The target was a rhodanese domain-containing protein from Actinomycetes.

Target sequence: MPDIASVVAQARAGIVRVTADELAARLAAGAWVIDIRPVDRREAAGHIPGAVVVDRLVLEWRLDPTSAHRMRPGPALTDEVYVVCNEGYSSSLAARDLSALGFTRAGDLIDGFDGWRGAGLPVVAEPTRYVR

Starting nanobody, numbered sequentially like the target: QVQLVESGGGLVQAGDSLTLSCAASGRTSSIIVVGWFRQHPGKEREFVASIFGSNDSTYYADSVKGRFTISRDDVKNMVYLQMNSLKPEDTAVYYCAALAVVQDEDYYGPKNYWGQGTQVTVSS

Here is the predicted structure of the unmutated complex.
């Protein structure tokens, strides 16, 4: 009988998972960091510098390079793309969905934004880029 | 929009110190984070150290912690990598990279820039 814990564990087996320190290094190297947190959480806690905010509800349409609704510019299917949620659970499901879409280096942040903040990494009040 | 030029590489003996410099020019106020990376012969680039512009937070690969120090000088638009207690394993081409915010016609967001690299060779 499937449950959400087993679904998340299965999603994680097929993606790259990074710690906050690893994400900071990959951000400096040009990896895409996609923040899917809802607006109330982002306004209350702040943003990862350089992250691109995309609403989870439209994530696939904004990232799919063949979509009429794609963000411009957006990641290529071969780019590193790391999804960030609050605690690192829904981002694993989102990264799985991006992997199924053809993103060969899709992953997420272990412990989510809470992990980033807990590592003492910088936080900015405004998003660096917001994609409607 | 941002240009990065590394300098300070060379041939040194194991145990020596060396300082690498990364000169940034162009729209340097838009830089979010600067990192040093290195590439050993036949291998992919690997992370060495980074420094964020907003609060001077620094991060180091485990292989260099305690030996290397990253710092910056905002007046000169320079980022430095002080490398102490060098080992033959530190031999690599060292690259400076930056993530910056750019603004073009309809785009506002992050973009990554790399320098051309500087060789460091540590003989035993």
């Amino acid at each position: 009988m499937p449950d959400i814990a087993s679904v998340v564990a299965q999603a994680r087996a097929g993606i790259v998972r990074v710690t906050a320190d690893e994400l900071a290094a990959r951000l400096a190297a040009g990896a895409w960091v996609i923040d899917i947190r809802p607006v109330d959480r982002r306004e209350a806690a702040g943003h990862i510098p350089g992250a691109v905010v995309v609403d989870r509800l439209v994530l696939e349409w904004r990232l799919d390079p063949t979509s009429a609704h794609r963000m411009r510019p957006g990641p290529a299917l071969t780019d590193e793309v790391y999804v960030v949620c609050n605690e690192g659970y829904s981002s694993s499901l989102a990264a799985r969905d991006l992997s199924a879409l053809g993103f060969t280096r899709a992953g997420d942040l272990i412990d989510g934004f809470d992990g980033w903040r807990g590592a003492g990494l910088p936080v900015v009040a405004e998003p660096t880029r917001y994609v409607r | 929009q941002v240009q990065l030029v590394e300098s300070g590489g060379g041939l040194v003996q194991a145990g020596d110190s060396l300082t690498l410099s990364c000169a940034a020019s162009g729209r340097t106020s838009s830089i979010i984070v600067v990192g040093w990376f290195r590439q050993h012969p036949g291998k992919e680039r690997e992370f060495v150290a980074s420094i964020f512009g907003s609060n001077d937070s620094t991060y180091y690969a485990d292989s260099v912690k305690g030996r290397f120090t990253i710092s910056r000088d905002d007046v000169k638009n320079m980022v430095y990598l002080q490398m102490n207690s060098l080992k033959p394993e530190d031999t690599a081409v060292y690259y400076c990279a930056a993530l910056a915010v750019v603004q073009d016609e309809d785009y506002y967001g992050p973009k990554n820039y790399w320098g051309q690299g500087t060789q460091v060779t540590v003989s035993s």

All structures and binding effects described here came from computation rather than measurement.

Trial 1, V33I/G53W/N55D/N112K, was predicted to weaken binding greatly, so the starting nanobody remained the reference. In CDR3, Asn112 had hydrogen-bonded to the backbone of target Ala28; the longer lysine bonded to Ala29 instead, and framework Trp114 lost its contact with that alanine. Binder positions 33 and 55 kept their partners, and Trp53 made no lasting contact. The shifted bond may have been costly, but it was not tested alone.

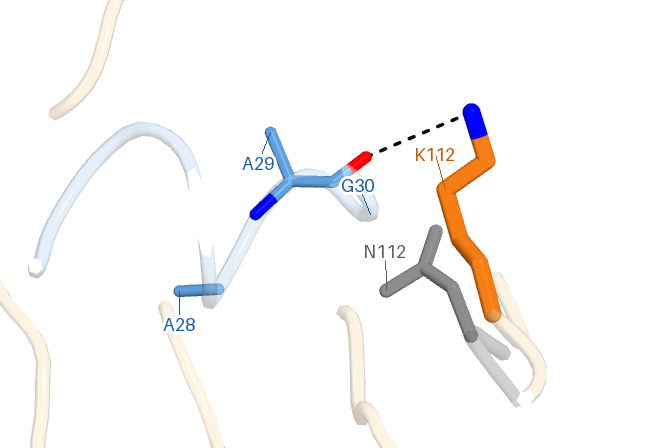
N112K beside target Ala28, Ala29 and Gly30, with the old side chain in gray, the new one in orange and target residues in blue. In every panel, a dashed line is a polar contact in that particular model; only those that persist from model to model count as bonds in the text.

In trial 2, Y107W/N112S gave a better predicted binder. At CDR3 position 107, tyrosine had rested against target Pro73 and Arg129. Tryptophan kept Pro73 and reached target Trp32, a plausible partner for its larger ring, while binder Tyr108 took up Arg129. The small Ser112 gave up the hydrogen bond to target Ala28, and binder Val33 and Phe52 gained target Leu27. Both substitutions were carried forward in the new reference.

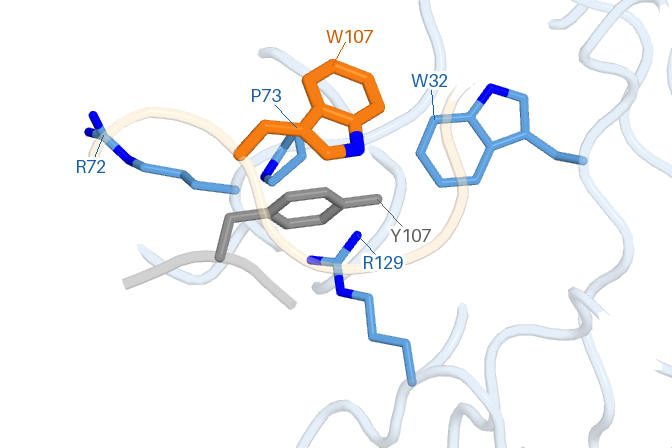
Y107W with target Trp32, Arg72, Pro73 and Arg129.

Predicted binding was weaker with N55D/E105D/W107Y/S112Q in trial 3. Restoring Tyr107 removed the contact with target Trp32, and the Val33 and Tyr108 contacts gained in trial 2 also disappeared. Gln112 lay against target Ala29 and Gly30, while the two aspartates changed no contacts. The result was consistent with a preference for tryptophan at 107, serine at 112, or both.

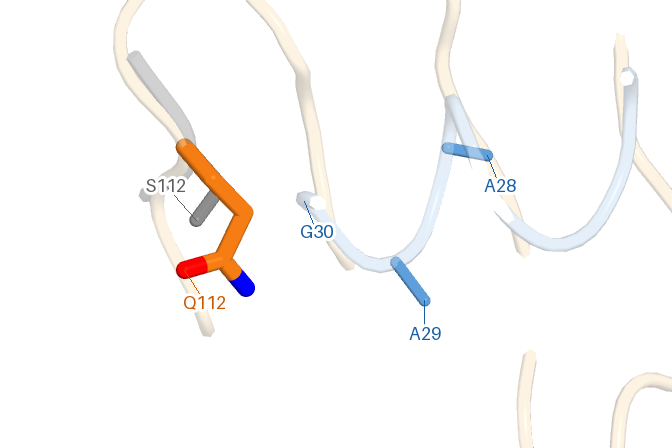
S112Q beside target Ala28, Ala29 and Gly30.

The substitutions of trial 4, S50D/S57A/Y59R/G109R, were predicted to destabilize the complex severely, and no reliable binding mode emerged. Tyr59 in CDR2 had covered target Asp21 and Ala25, whereas the other three positions had only grazed the target. Placing a charge at 50, near target Ala24 and Ala25, or at 109, near target Arg129, may have been unfavorable.

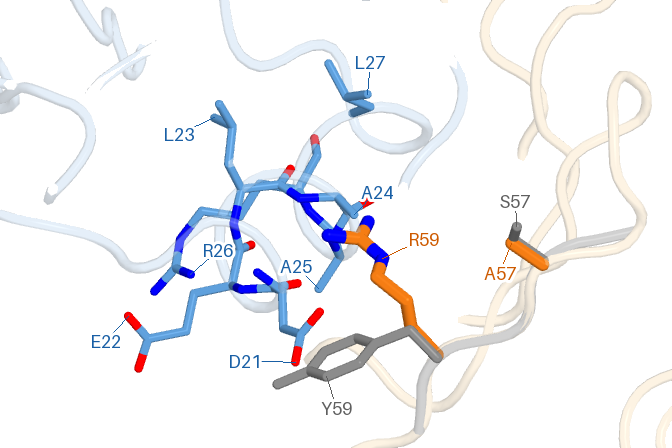
Y59R and S57A near target residues Asp21 through Leu27, with the variant laid onto the reference pose.

Trial 5, N55R/S112L, produced a much poorer predicted binder whose position on the target was uncertain. Asn55 in CDR2 had touched target Pro122, and Ser112 had sat just off the end of the target helix at Ala28 to Gly30. Both replacements were larger, but without a dependable model the loss could not be traced to either.

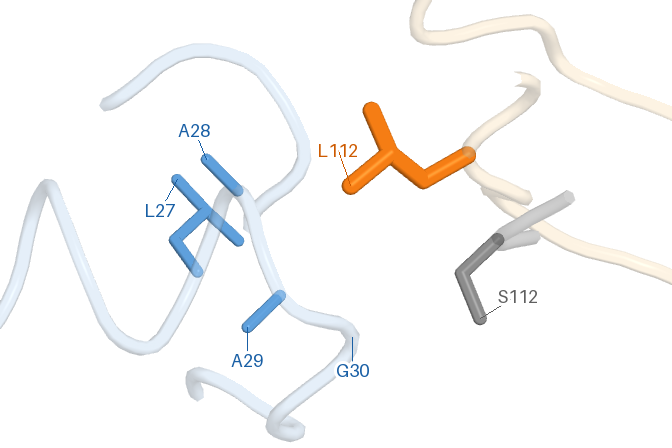
S112L with target Leu27, Ala28, Ala29 and Gly30.

With I32L/A97I, the trial 6 variant was expected to be a far weaker binder. Ile32 in CDR1 had fitted against target Pro49, which its isomer leucine only brushed. At the base of CDR3, Ile97 met target Ala28 and Ala29, but binder Phe37 lost Ala28, and Val33 and Phe52 lost target Leu27. The added bulk may have displaced the helix, and new hydrogen bonds from Ser112 to the target backbone did not make up the loss.

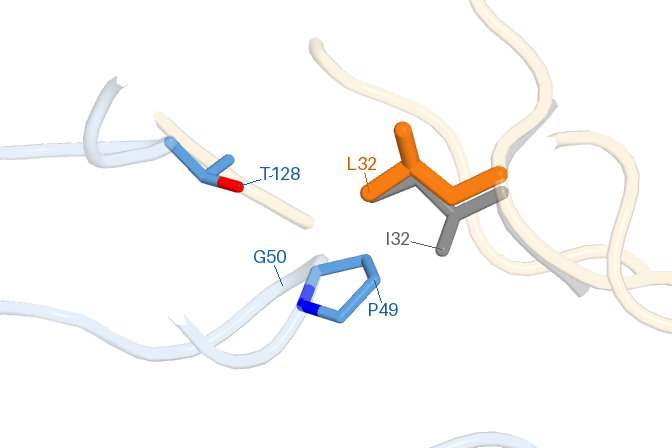
I32L with target Pro49, Gly50 and Thr128.

Y59T/L99F/W107R/G109K, in trial 7, was predicted to weaken binding sharply and left the complex without a well-defined arrangement. It removed the aromatic rings at binder positions 59 and 107 and enlarged Leu99, the CDR3 residue resting on target Leu27. It also introduced two positive charges into a loop that ran past target Arg129. Any of these changes could have contributed.

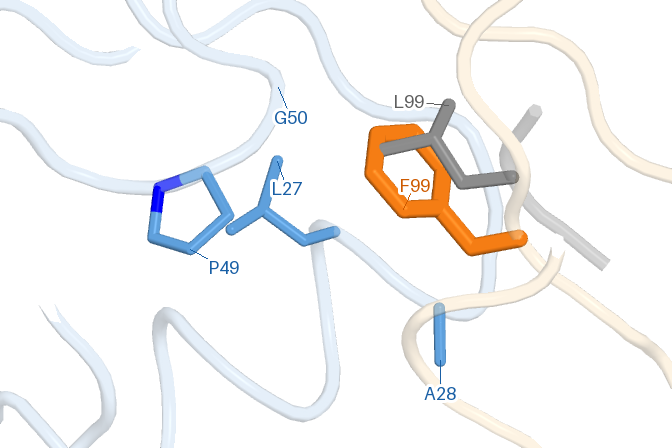
L99F near target Leu27, Ala28, Pro49 and Gly50.

In trial 8, I32S/V33M/A98W/G109Y was likewise a much poorer predicted binder, with no trustworthy placement. Binder Ile32 and Val33 had supplied compact nonpolar surfaces to target Pro49, Leu27 and Ala28. Serine offered less such surface, and methionine was longer and more flexible. Replacing Ala98, which lay near target Ala28, with tryptophan may also have caused crowding.

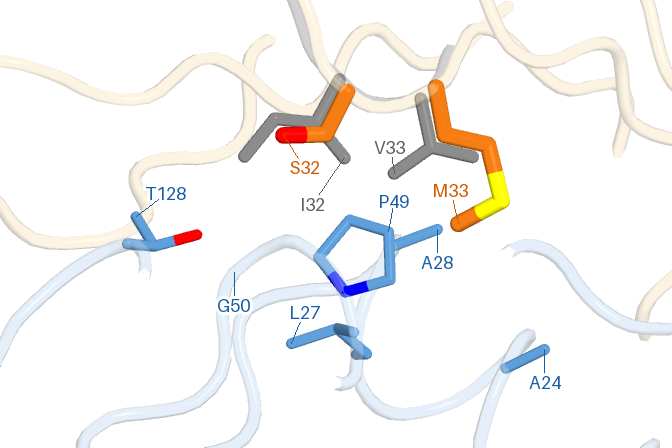
V33M and I32S with target Ala24, Leu27, Ala28, Pro49, Gly50 and Thr128.

Predicted binding was far weaker for G35D/Y108H in trial 9, and again the nanobody could not be placed with confidence. Binder Gly35 had lain close to target Ala28, where an aspartate would probably have been partly buried without a countercharge. Histidine at 108 offered a smaller ring than the tyrosine that had leaned on target Arg129.

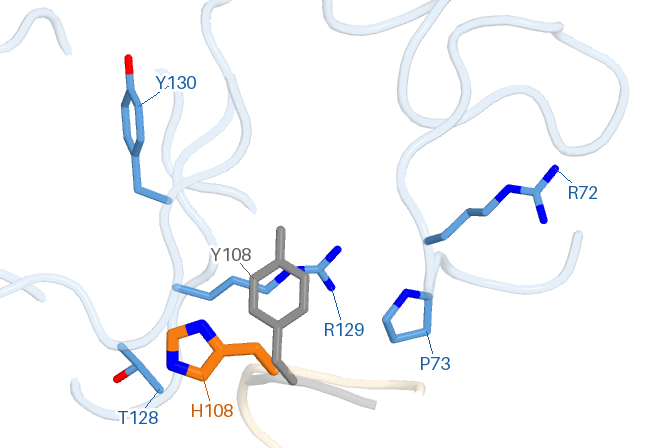
Y108H near target Arg72, Pro73, Thr128, Arg129 and Tyr130, with the variant laid onto the reference pose.

Trial 10, V34Y/P110Q, was predicted to destabilize the complex substantially. Pro110 in CDR3 had nestled among target Gly50, Val52, Thr128 and Arg129; glutamine retained only Gly50, and binder Trp107 lost target Trp32. Position 34 stayed marginal to the interface, and Ser112 gained a bond to the backbone of target Ala28. The rigid proline ring may have both filled this site and shaped the loop, although the tyrosine could have done its own damage within the nanobody.

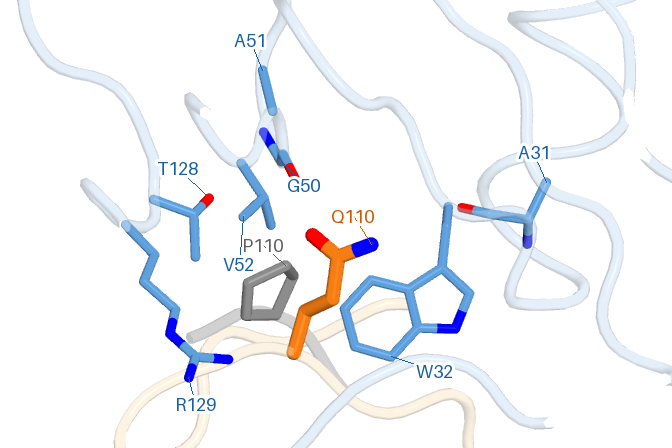
P110Q with target Ala31, Trp32, Gly50, Ala51, Val52, Thr128 and Arg129.

The trial 11 variant, N55D/V101R/G109F/S112L, was expected to be a weaker binder. Positions 55 and 101 kept target Pro122 and Thr128, respectively, and Leu112 met target Ala29 and Gly30. Phe109 took over target Pro73, while binder Trp107 left Pro73 and Trp32 for Arg129, which Tyr108 lost. Although binder Ile32 and Pro110 each gained a partner, the rearranged CDR3 appeared to fit less well.

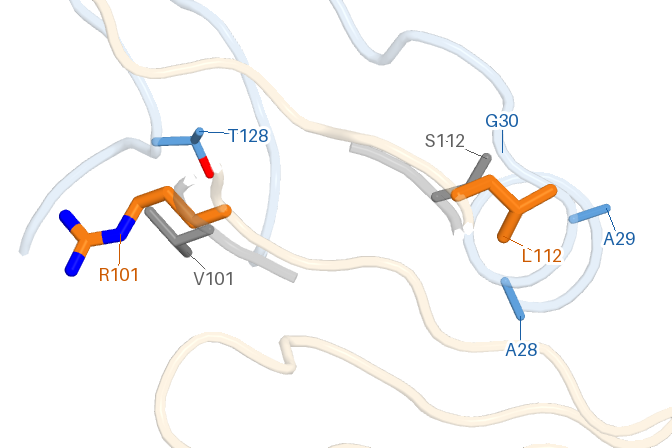
S112L and V101R with target Ala28, Ala29, Gly30 and Thr128.

In trial 12, F52W was predicted to strengthen binding. Phe52 in CDR2 had occupied a nonpolar patch formed by target Ala24, Leu27, Trp116 and Pro122. Tryptophan kept these partners and extended to Pro49, suggesting that it filled the patch more completely. Binder Tyr59 left target Asp21, reached Pro122 and hydrogen-bonded to the Gly120 backbone, while Val33 lost target Leu27. Here the gain belonged to a single substitution, which joined the reference.

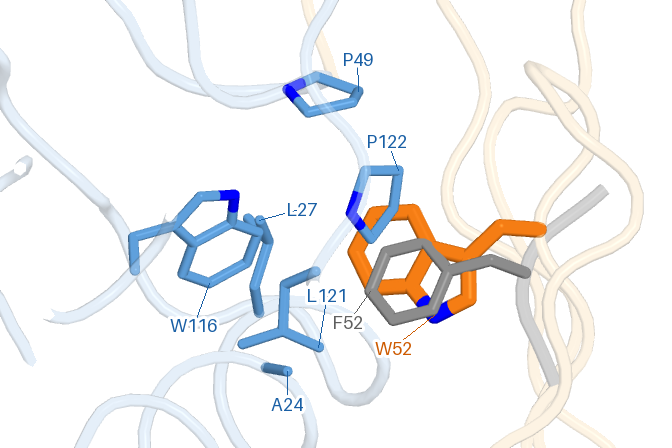
F52W among target Ala24, Leu27, Pro49, Trp116, Leu121 and Pro122.

N55D/V102I left predicted binding essentially unchanged in trial 13, and neither substitution was kept. Position 55 now only skimmed target Pro122, whether it held asparagine or aspartate, and CDR3 position 102 had no persistent partner. Such peripheral sites apparently tolerated conservative changes.

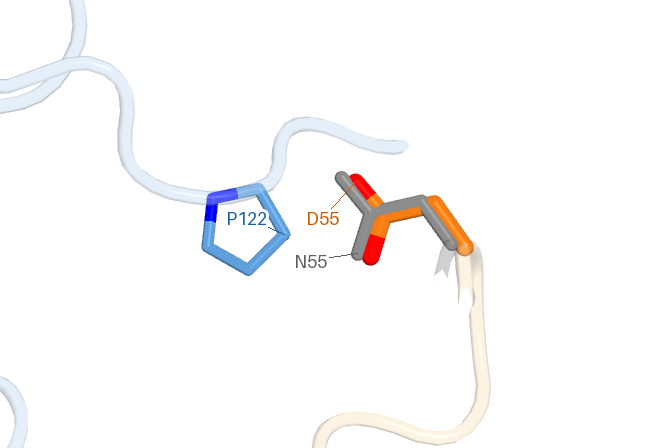
N55D beside target Pro122.

Trial 14, I32L/Y59H/W107Y/G109D, gave a much poorer predicted binder. His59 kept target Leu121 but lost Pro122 and the bond to Gly120, probably because it lacked the reach of tyrosine. Leu32 again loosened the contact with target Pro49, and Tyr107 exchanged target Trp32 and Pro73 for Arg129. Asp109 touched Pro73 and formed a salt bridge with Arg129, but the backbone of binder Tyr108 lost its hydrogen bond to that arginine. The new ion pair did not offset the combined losses.

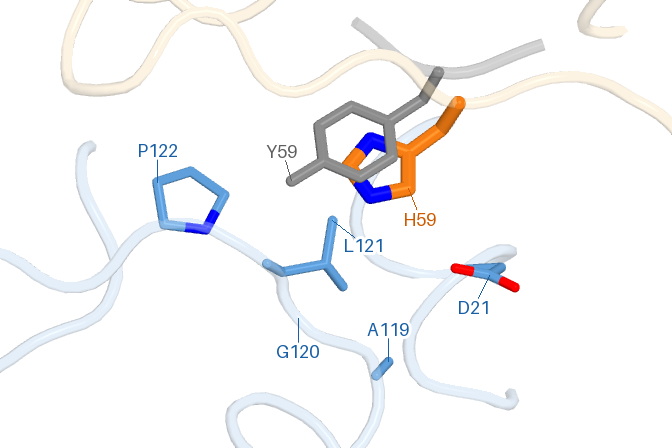
Y59H with target Asp21, Ala119, Gly120, Leu121 and Pro122.

In trial 15, I32D/Y59P/W107I/Y108F was predicted to weaken binding drastically, with no settled orientation on the target. Aspartate put a charge where Ile32 had met target Pro49, and proline could not supply the hydrogen bond from position 59 to target Gly120. Isoleucine removed the ring that had spanned target Trp32 and Pro73. The milder loss of the Tyr108 hydroxyl could not be judged separately.

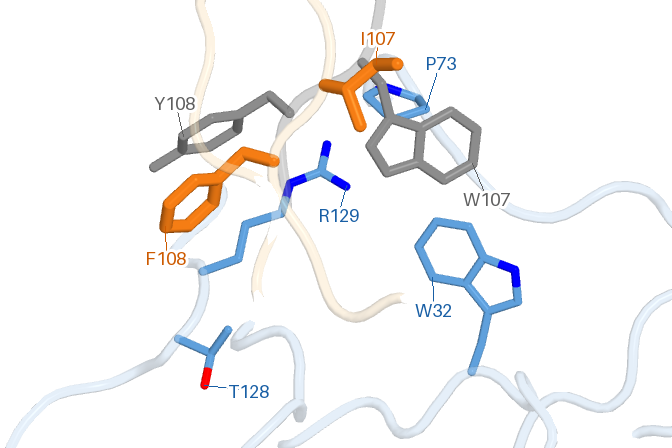
Y108F and W107I near target Trp32, Pro73, Thr128 and Arg129.

Predicted binding was stronger with S30N/G53W/N55D/E105D in trial 16, and this variant became the reference. Binder positions 30, 53 and 105 had no sustained contact with the target before or after, and position 55 stayed at the fringe of target Pro122. The contacts therefore did not explain the gain. G53W, N55D and E105D had each appeared in poorer variants, showing why a combined result could not be assigned to every member.

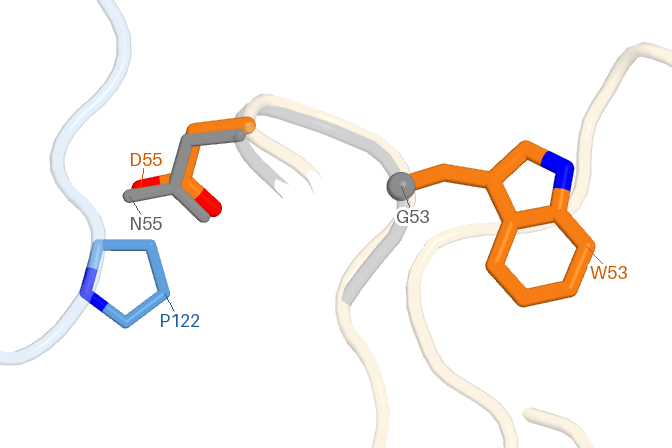
N55D and G53W with target Pro122.

The best design overall was this variant, carrying S30N/F52W/G53W/N55D/E105D/Y107W/N112S. It was expected to be a far stronger binder than the starting nanobody, and its interface was modelled with confidence.

Final sequence: QVQLVESGGGLVQAGDSLTLSCAASGRTSNIIVVGWFRQHPGKEREFVASIWWSDDSTYYADSVKGRFTISRDDVKNMVYLQMNSLKPEDTAVYYCAALAVVQDDDWYGPKSYWGQGTQVTVSS

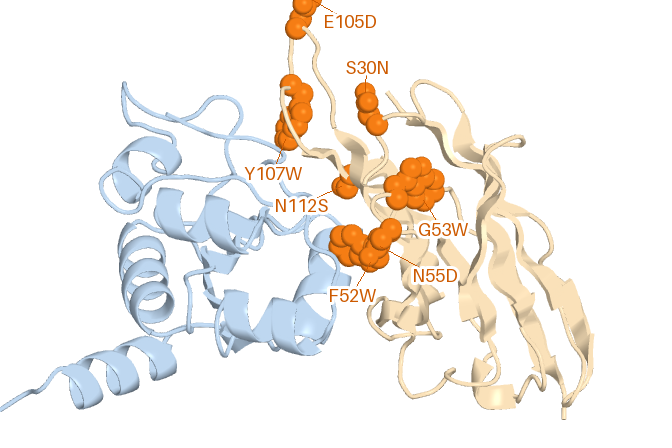
The whole final complex, with the target in pale blue, the nanobody in pale orange and side chains that differ from the start as orange spheres.

The predictions favored a largely nonpolar interface. The clearest preference was for tryptophan at binder position 52, against target Ala24, Leu27, Pro49, Trp116 and Pro122. With less direct evidence, they favored tryptophan at 107 against target Trp32 and Pro73, tyrosine at 59 to reach the target Gly120 backbone, and tyrosine at 108 beside target Arg129. Branched Ile32 suited target Pro49, and rigid Pro110 suited the site around target Gly50 and Val52. Binder Val33 and Leu99, with framework Phe37, Phe47 and Trp114, covered the alanine-rich target helix.

The changes to avoid, all inferred from combined substitutions, were added bulk or charge facing that helix at binder positions 35, 50, 97 and 98, long side chains in place of Ser112, and replacement of Gly109. New hydrogen bonds or a salt bridge did not rescue predicted binding when the established nonpolar contacts were lost.